# A helical minibinder against a Micrococcales nucleic acid-binding protein

The surface covered on this target, a nucleic acid-binding protein from Micrococcales, had three parts: a helix bearing leucines, alanines and small polar residues, an adjoining loop with aspartates beside a proline and a leucine, and a neighbouring helix with charged side chains. The binder, 65 residues long, lay across them with its first two helices.

Target sequence: MPTPEVYIFDDGPLSHFAEAGWLGLLGAYVGDGEALLPDTVHAELQRGVDLHGHLRSVLDASWLRVELLSTAADLSALATFTNRLVGDDPLKNLGECGVLALAKTRGGIAVIDDRFARQVAKEEGIRFTTTLDLLLKLVQGGHLSMAFASRVADELLRTEYILPIGSGGFGAWAAMHGLYDEPDLDGTDDL

Starting binder sequence: MKEEDFKKIMKLVMRIVDQYKDIDDEDKKAVKKTLKRLMKHLKKHPKWLEPYKKYAEEAEKILKE

This is the structural model for those sequences.
């Protein structure tokens, strides 16, 4: 029996799916797998919840488990990734660096959309998926129709989430990506 | 910097201090660079840092190695 996947979530996908009212789709995407919320991301969500009430649903999601970056391996990976940041703010991108560190040390899949995080994941050989990729996988797996996934993508855009499509663009994006037989999304910024 | 941000940074420093001897030698340079950056920010708030004085001292020992 294959071991269920471990997914490590960044705040971007969680917050925007929650704002759009589709947080449960991320739970469905995880399925029988395990979903980890790095304590660095958890702290970012707690900081924002007073201004952005939809974050309460993320903090209360029963399918997410908060995971501490506490081992020597976790801290070494975190340090490596945070030292690639430009600037002096010690908290900038700390959430994403925590996602990448746990994905590395737990052998999991990072759920990320940020360009910096995706670039580091590629360079470090860390498996990752994006919002559009996971929606496509839900369509390919028969869990969503293309029409339904397109509506979800458009609703995410209405939360002002920055995605590499415009309104109505999921179908064309999915058709282009469905032509590739690769298991991961590799680095095509615009298709 | 808010006091809750200080506590988040301090928590990370404490974890680094606690685990430092178990960090592989090839990674220690990167970890010391991160620790130095974190301590720079914590030292701006000496009143908040006082309850963590022993951890601050251990962090400084690591940085001087």
């Amino acid at each position: 029996m294959p071991t269920p996947e471990v997914y490590i979530f960044d705040d971007g996908p969680l917050s925007h799916f929650a704002e759009a009212g589709w947080l449960g789709l991320l739970g469905a995407y995880v399925g029988d797998g395990e979903a980890l919320l790095p304590d660095t991301v958890h702290a970012e969500l707690q900081r924002g919840v007073d201004l952005h009430g939809h974050l309460r649903s993320v903090l209360d999601a029963s399918w997410l488990r908060v995971e501490l970056l506490s081992t020597a391996a976790d801290l070494s990976a975190l340090a490596t990734f945070t030292n690639r940041l430009v600037g002096d703010d010690p908290l900038k991108n700390l959430g994403e660096c925590g996602v990448l560190a746990l994905a590395k040390t737990r052998g999991g899949i990072a759920v990320i959309d940020d360009r910096f995080a995706r670039q580091v994941a590629k360079e470090e050989g860390i498996r990752f998926t994006t919002t559009l990729d996971l929606l496509l996988k839900l369509v390919q797996g028969g869990h969503l129709s293309m029409a339904f996934a397109s509506r979800v993508a458009d609703e995410l855009l209405r939360t002002e989430y920055i995605l590499p499509i415009g309104s109505g663009g999921f179908g064309a994006w999915a058709a282009m990506h469905g032509l590739y037989d690769e298991p991961d999304l590799d680095g095509t910024d615009d298709l | 910097m808010k006091e809750e941000d200080f506590k988040k940074i301090m928590k990370l420093v404490m974890r680094i201090v606690d685990q430092y001897k178990d960090i592989d030698d090839e990674d220690k340079k990167a970890v010391k660079k991160t620790l130095k950056r974190l301590m720079k920010h914590l030292k701006k708030h000496p009143k908040w840092l006082e309850p963590y004085k022993k951890y601050a001292e251990e962090a400084e020992k690591i940085l001087k190695e």

All structures and effects on binding described here were computed rather than measured. Each design was made from the template, meaning the best design up to that point, and compared with it. Substitutions were carried forward only when a design became the new template.

## The two helices and their connecting loop

Design 1 made the substitution Q19M late in binder helix 1, where the glutamine had rested against target L75. It ranked lower than the template. Methionine touched target T71, A72 and L75, so wider contact was not enough, and the polar amide may have suited this site better.

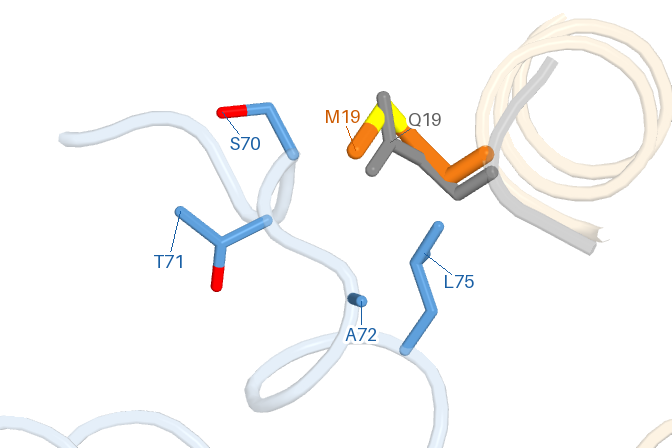
Q19M beside target S70, T71, A72 and L75, with the old side chain gray, the new one orange and target residues blue. The close-ups each come from a single predicted structure, whose polar contacts are dashed; the description keeps to bonds found in a majority of the models.

Design 2 carried H41I in binder helix 2. The histidine had hydrogen-bonded to the backbone of target D88 and lain against D88 and P90. The calculation strongly disfavored the change. Isoleucine made no lasting contact, binder I9 lost target P90, and binder R37 lost its hydrogen bond to target T82. A branched side chain without a polar tip probably held this loop poorly.

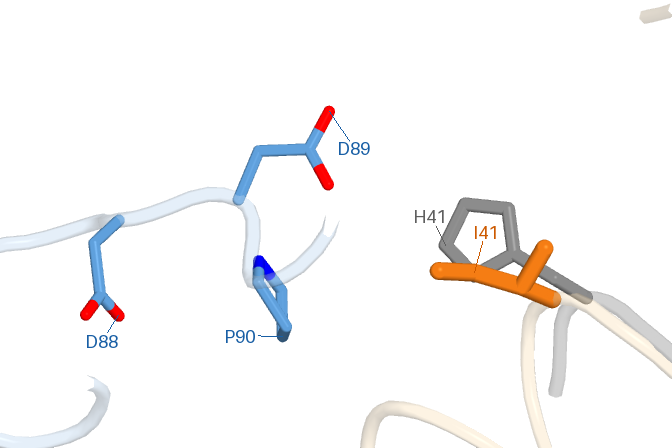
H41I with target D88, D89 and P90.

Design 3 combined I23S in the binder's connecting loop with V31Y in helix 2, replacing residues that had touched target A72 and A79, respectively. It ranked far lower. The binder adopted a different pose, with S23 off the target and Y31 hydrogen-bonded to target D89 and against P90 and L91. Either the lost hydrophobic contact or the bulky ring could have prompted the shift.

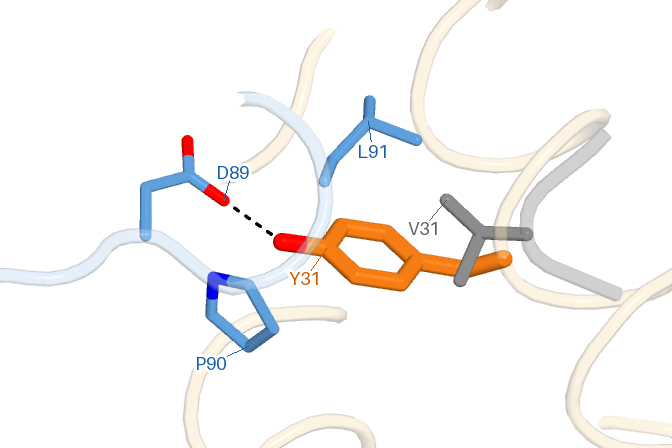
V31Y near target D89, P90 and L91, with the old binder laid onto the new pose.

In design 4, I9K replaced a helix 1 isoleucine that had packed against target P90 and L91. This was expected to hurt. Lysine formed a salt bridge with target D89 and kept L91, but both it and binder H41 lost P90, and other nearby contacts shifted. The ion pair apparently did not repay the disturbed nonpolar packing.

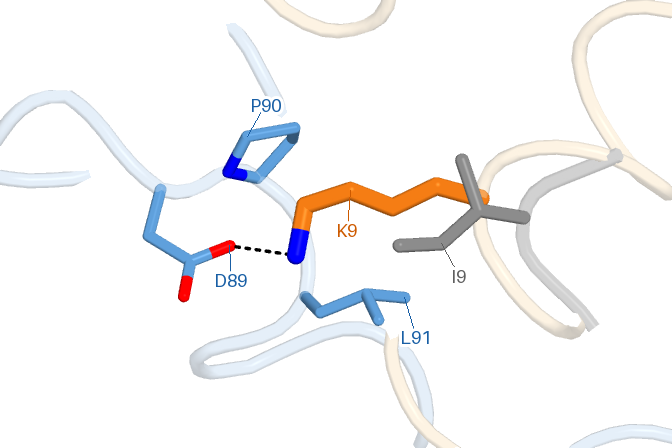
I9K with target D89, P90 and L91.

Design 5 tried Q19S at the binder glutamine beside target L75. It was expected to be a weaker binder. Serine hydrogen-bonded to the backbone of target S70 but gave up L75, suggesting that polarity without reach was insufficient here.

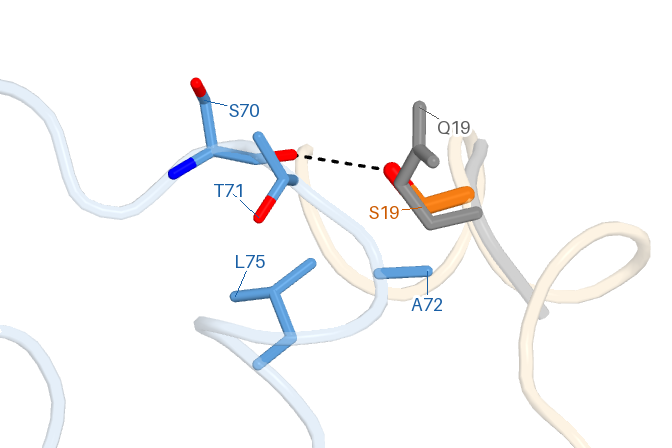
Q19S with target S70, T71, A72 and L75.

Design 6 introduced R15F in helix 1. The arginine had formed a salt bridge with target D39, hydrogen-bonded to the backbone of L69 and leaned on L75. The design ranked far below the template. It could not be placed reliably on the target, so its contacts were unknown. Phenylalanine has neither a charge nor a side-chain hydrogen-bond donor, and the substitution plausibly removed an anchor.

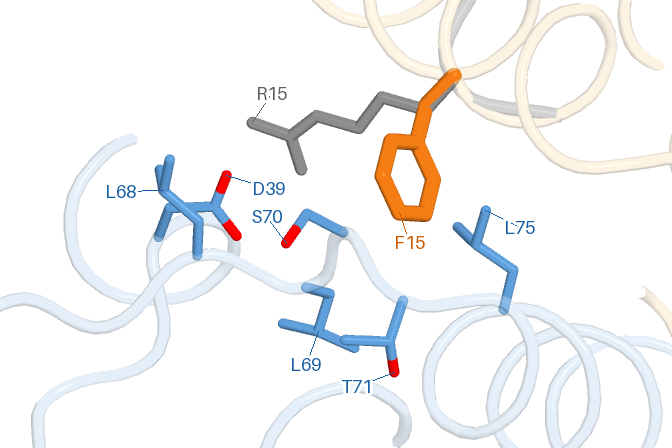
R15F laid onto the earlier design's pose, near target D39, L69 and L75.

Design 7 placed D22M at the end of helix 1, where aspartate had only grazed target A72. The ranking was essentially unchanged, and the template stayed. Methionine also just brushed A72, as might be expected at the rim of an interface.

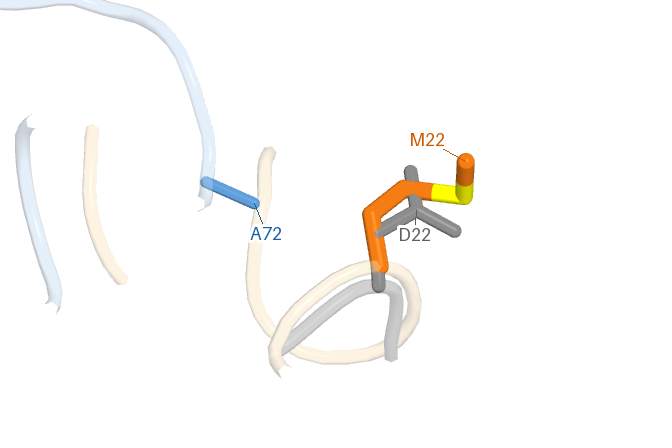
D22M beside target A72.

## Around target R47 and the acidic loop

Design 8 reversed a charge in helix 1 with K8E. The lysine had touched target A43 and hydrogen-bonded to its backbone, while lying near the positive R47. The calculation favored this design, which became the template. Glutamate only skimmed target T40, A43, R47 and L94, so relief of charge repulsion seemed a likelier cause than any new contact.

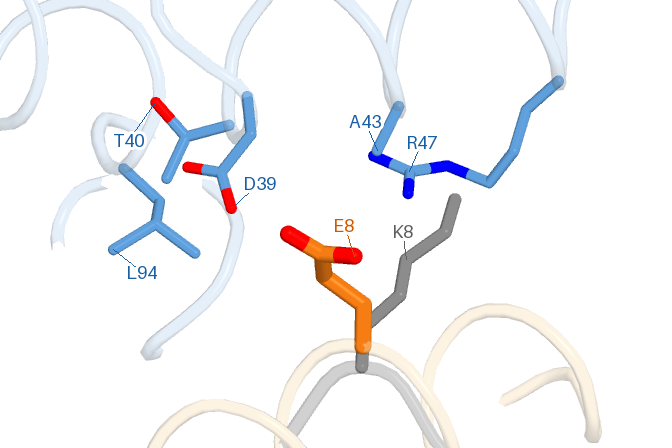
K8E with target T40, A43, R47 and L94.

Design 9 paired I9L with L38H in helix 2. Binder I9 had contacted target P90 and L91, while L38 had scarcely reached P90. The pair ranked higher, and both substitutions entered the template. L9 packed against P90, and H38 remained at its fringe. These contacts did not explain the gain, and neither substitution was tested alone.

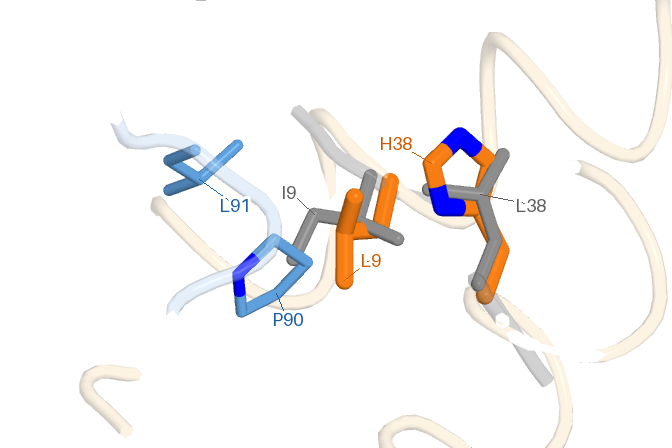
I9L and L38H with target P90 and L91.

Design 10 applied H41I to this template, whose histidine still bonded to the backbone of target D88 and touched D88 and P90. It ranked lower. Isoleucine kept P90 this time, but the hydrogen bond vanished, as did the salt bridge from binder K40 to D88. A bridge gained between binder D5 and target R47 apparently did not offset the looser hold on the loop.

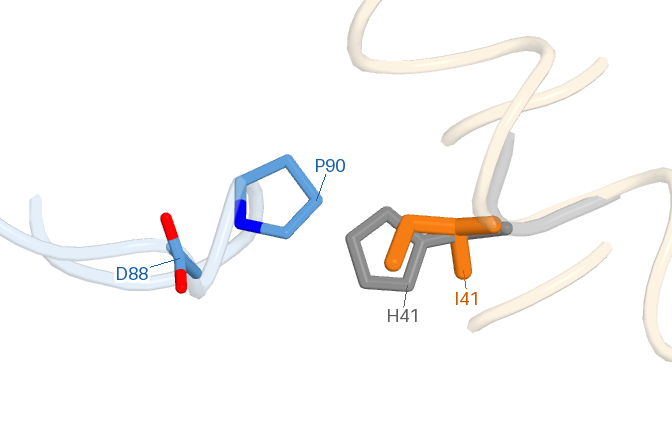
H41I beside target D88 and P90.

Design 11 made K40R at the helix 2 lysine that paired with target D88. It was expected neither to help nor to hurt, and was not kept. Arginine preserved the salt bridge, and binder D5 gained one with target R47. Either positive side chain seemed adequate at position 40.

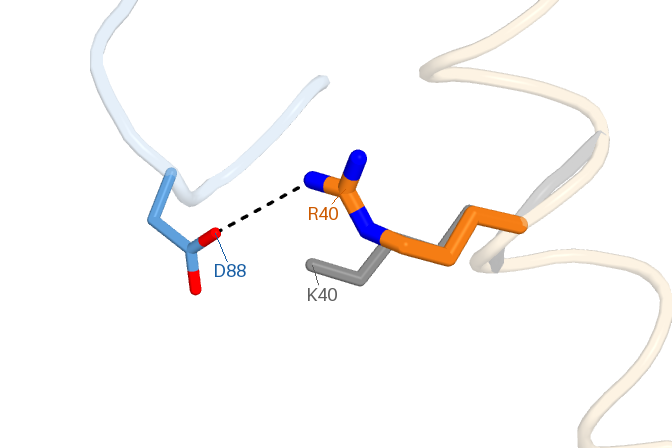
K40R beside target D88.

## Along binder helix 1

Design 12 joined Q19L with I23T. In the template, Q19 lay against target T71, A72 and L75 and hydrogen-bonded to the A72 backbone, while I23 also touched A72. The calculation disfavored the pair. Leucine kept the packing without the hydrogen bond, threonine only grazed target A72 and S76, and binder E4 lost contact with target R47. A preference for glutamine's length and amide would fit all the position 19 variants, though I23T may have contributed.

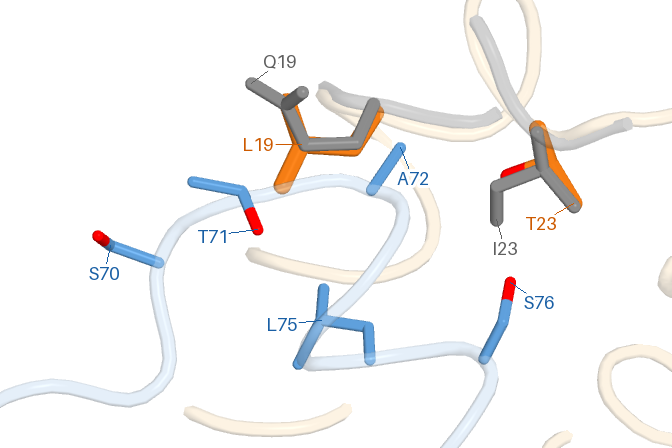
Q19L and I23T with target T71, A72, L75 and S76.

Design 13 carried E8V. In the current template's model, the glutamate formed a salt bridge with target R47 and touched L91. The variant was expected to be a stronger binder and became the template. Valine made only glancing contact with target A43, R47, L91 and L94, but binder D5 now paired with R47, and binder R15 and I16 gained contacts with target S70 and L75, respectively. A small neutral residue may have let the helix settle better while still avoiding lysine's repulsion.

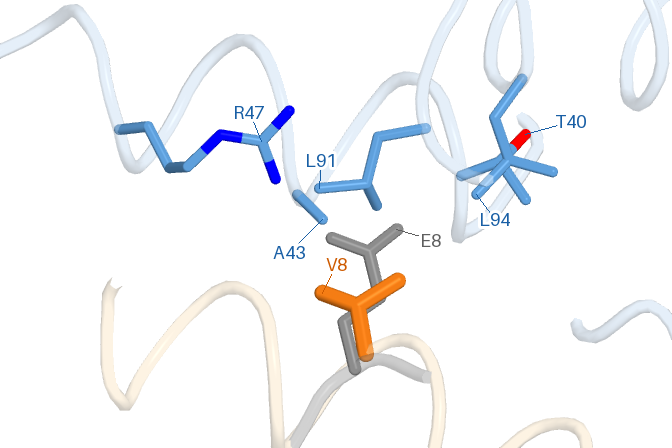
E8V with target A43, R47, L91 and L94.

## Across the target helix from L75 to N83

Design 14 combined D24K, T34Y, H38L and H41R. In the binder's loop, D24 had made no stable contact. In helix 2, T34 had touched target A79 and hydrogen-bonded to N83, H38 had brushed target P90, and H41 had bonded to target D88 and rested on P90. The design ranked higher, and all four substitutions were carried forward.

Y34 spread over target L78, A79 and T82, the restored L38 and the new R41 both met P90, and K24 stayed clear of the target. Elsewhere, binder M1, V31 and R37 gained contacts, while R15 lost target S70. The ring's broad coverage of the helix was a plausible benefit, but no single substitution could be credited.

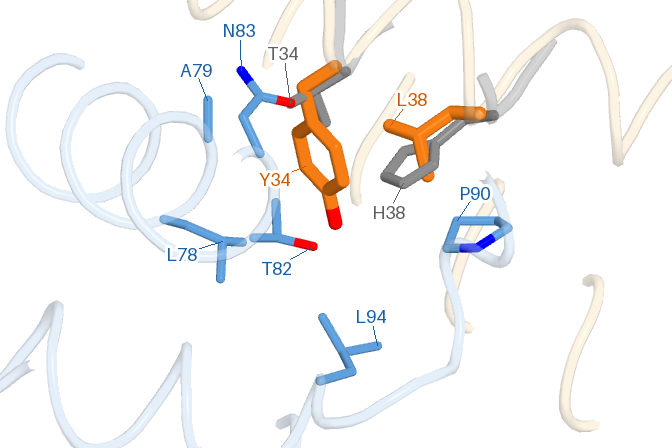
T34Y and H38L with target L78, A79, T82, N83 and P90.

Design 15 brought together R15K, I16L, Q19K and Y34I. Binder R15, I16 and Q19 had all met target L75, with R15 also bonded to D39 and L69, and Q19 touching T71 and bonded to A72. Y34 had covered target L78, A79 and T82. The set was expected to hurt greatly.

Lysine at 15 reproduced arginine's contacts, but L16 hardly reached L75, K19 kept only L75, and I34 lost L78. The contacts recently gained by binder M1, V31 and R37 disappeared, although R37 found the backbone of target G87. Thinner packing at several sites probably added up, and the individual effects could not be separated.

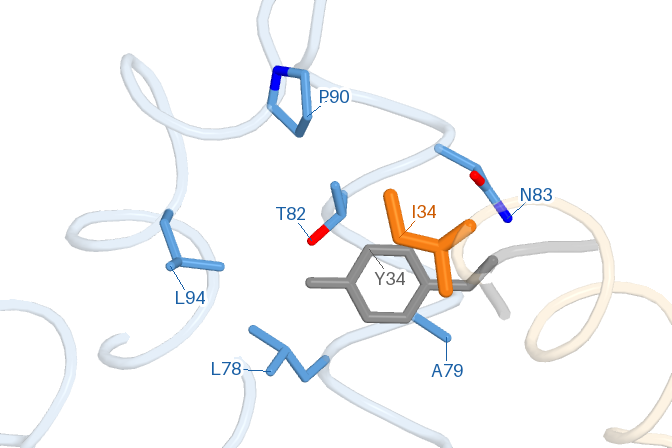
Y34I with target L78, A79 and T82.

Design 16 tested I16Y and K33T, at binder residues that had lain against target L75 and N83, respectively. It ranked about level with the template and was not adopted. Both contacts persisted, Y16 added a hydrogen bond to the L75 backbone, and binder Y34 now touched target P90 and bonded to its backbone. The contacts left unexplained why these additions brought no gain.

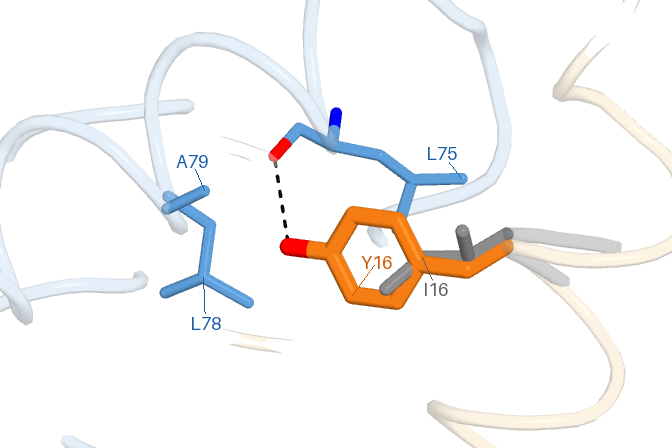
I16Y with target L75, L78 and A79.

Design 17 coupled L9V with A30Y in helix 2. L9 had packed against target P90 and L91, and the backbone of A30 had hydrogen-bonded to target N83. A weaker binder was predicted. Y30 kept the backbone bond, but V9 lost P90, while binder M1 and L12 lost target L91 and L78, respectively. Valine may have been too short, although the added bulk at position 30 could also have mattered.

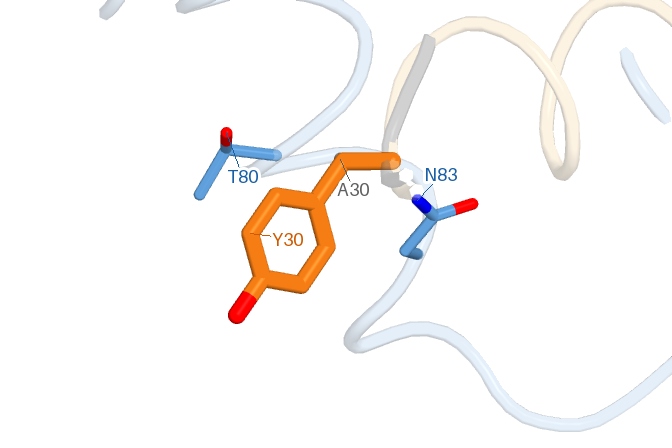
A30Y beside target T80 and N83.

## The interface as a whole

The best design overall was design 14. It differed from the start by K8V, I9L, D24K, T34Y and H41R, ranked far above it, and had a confidently predicted interface.

Final binder sequence: MKEEDFKVLMKLVMRIVDQYKDIKDEDKKAVKKYLKRLMKRLKKHPKWLEPYKKYAEEAEKILKE

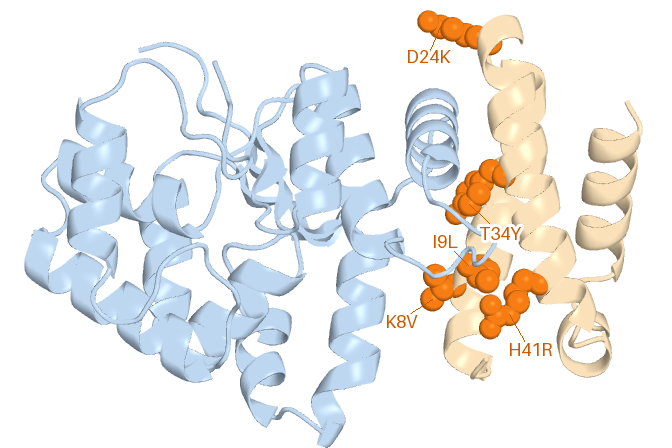
The final complex, with the target pale blue, the binder pale orange and the side chains that differ from the start as orange spheres.

On binder helix 1, the predictions favored arginine at 15, reaching target D39 and the L69 backbone, and glutamine at 19, combining packing with a hydrogen bond to target A72. Nonpolar residues supplied much of the remaining contact: L9 on target P90 and L91, L12 on target L78 and L94, and I16 on target L75, followed by loop residue I23 on target A72. At position 8, valine ranked above glutamate and glutamate above lysine, with binder D5 left to pair with target R47.

On helix 2, the favored combination placed tyrosine at 34 across the target helix, R37 in hydrogen bonds with target T82 and N83, and leucine at 38 on target P90. Beside the acidic loop, it called for a positive residue at 40 and a polar residue able to pack, histidine or arginine, at 41.

The predictions argued against lysine at 8 or 9, phenylalanine at 15, the tested replacements of Q19, and isoleucine at 41. They also disfavored tyrosine at 30 or 31 and small polar residues at 23, though these were seen only alongside other substitutions.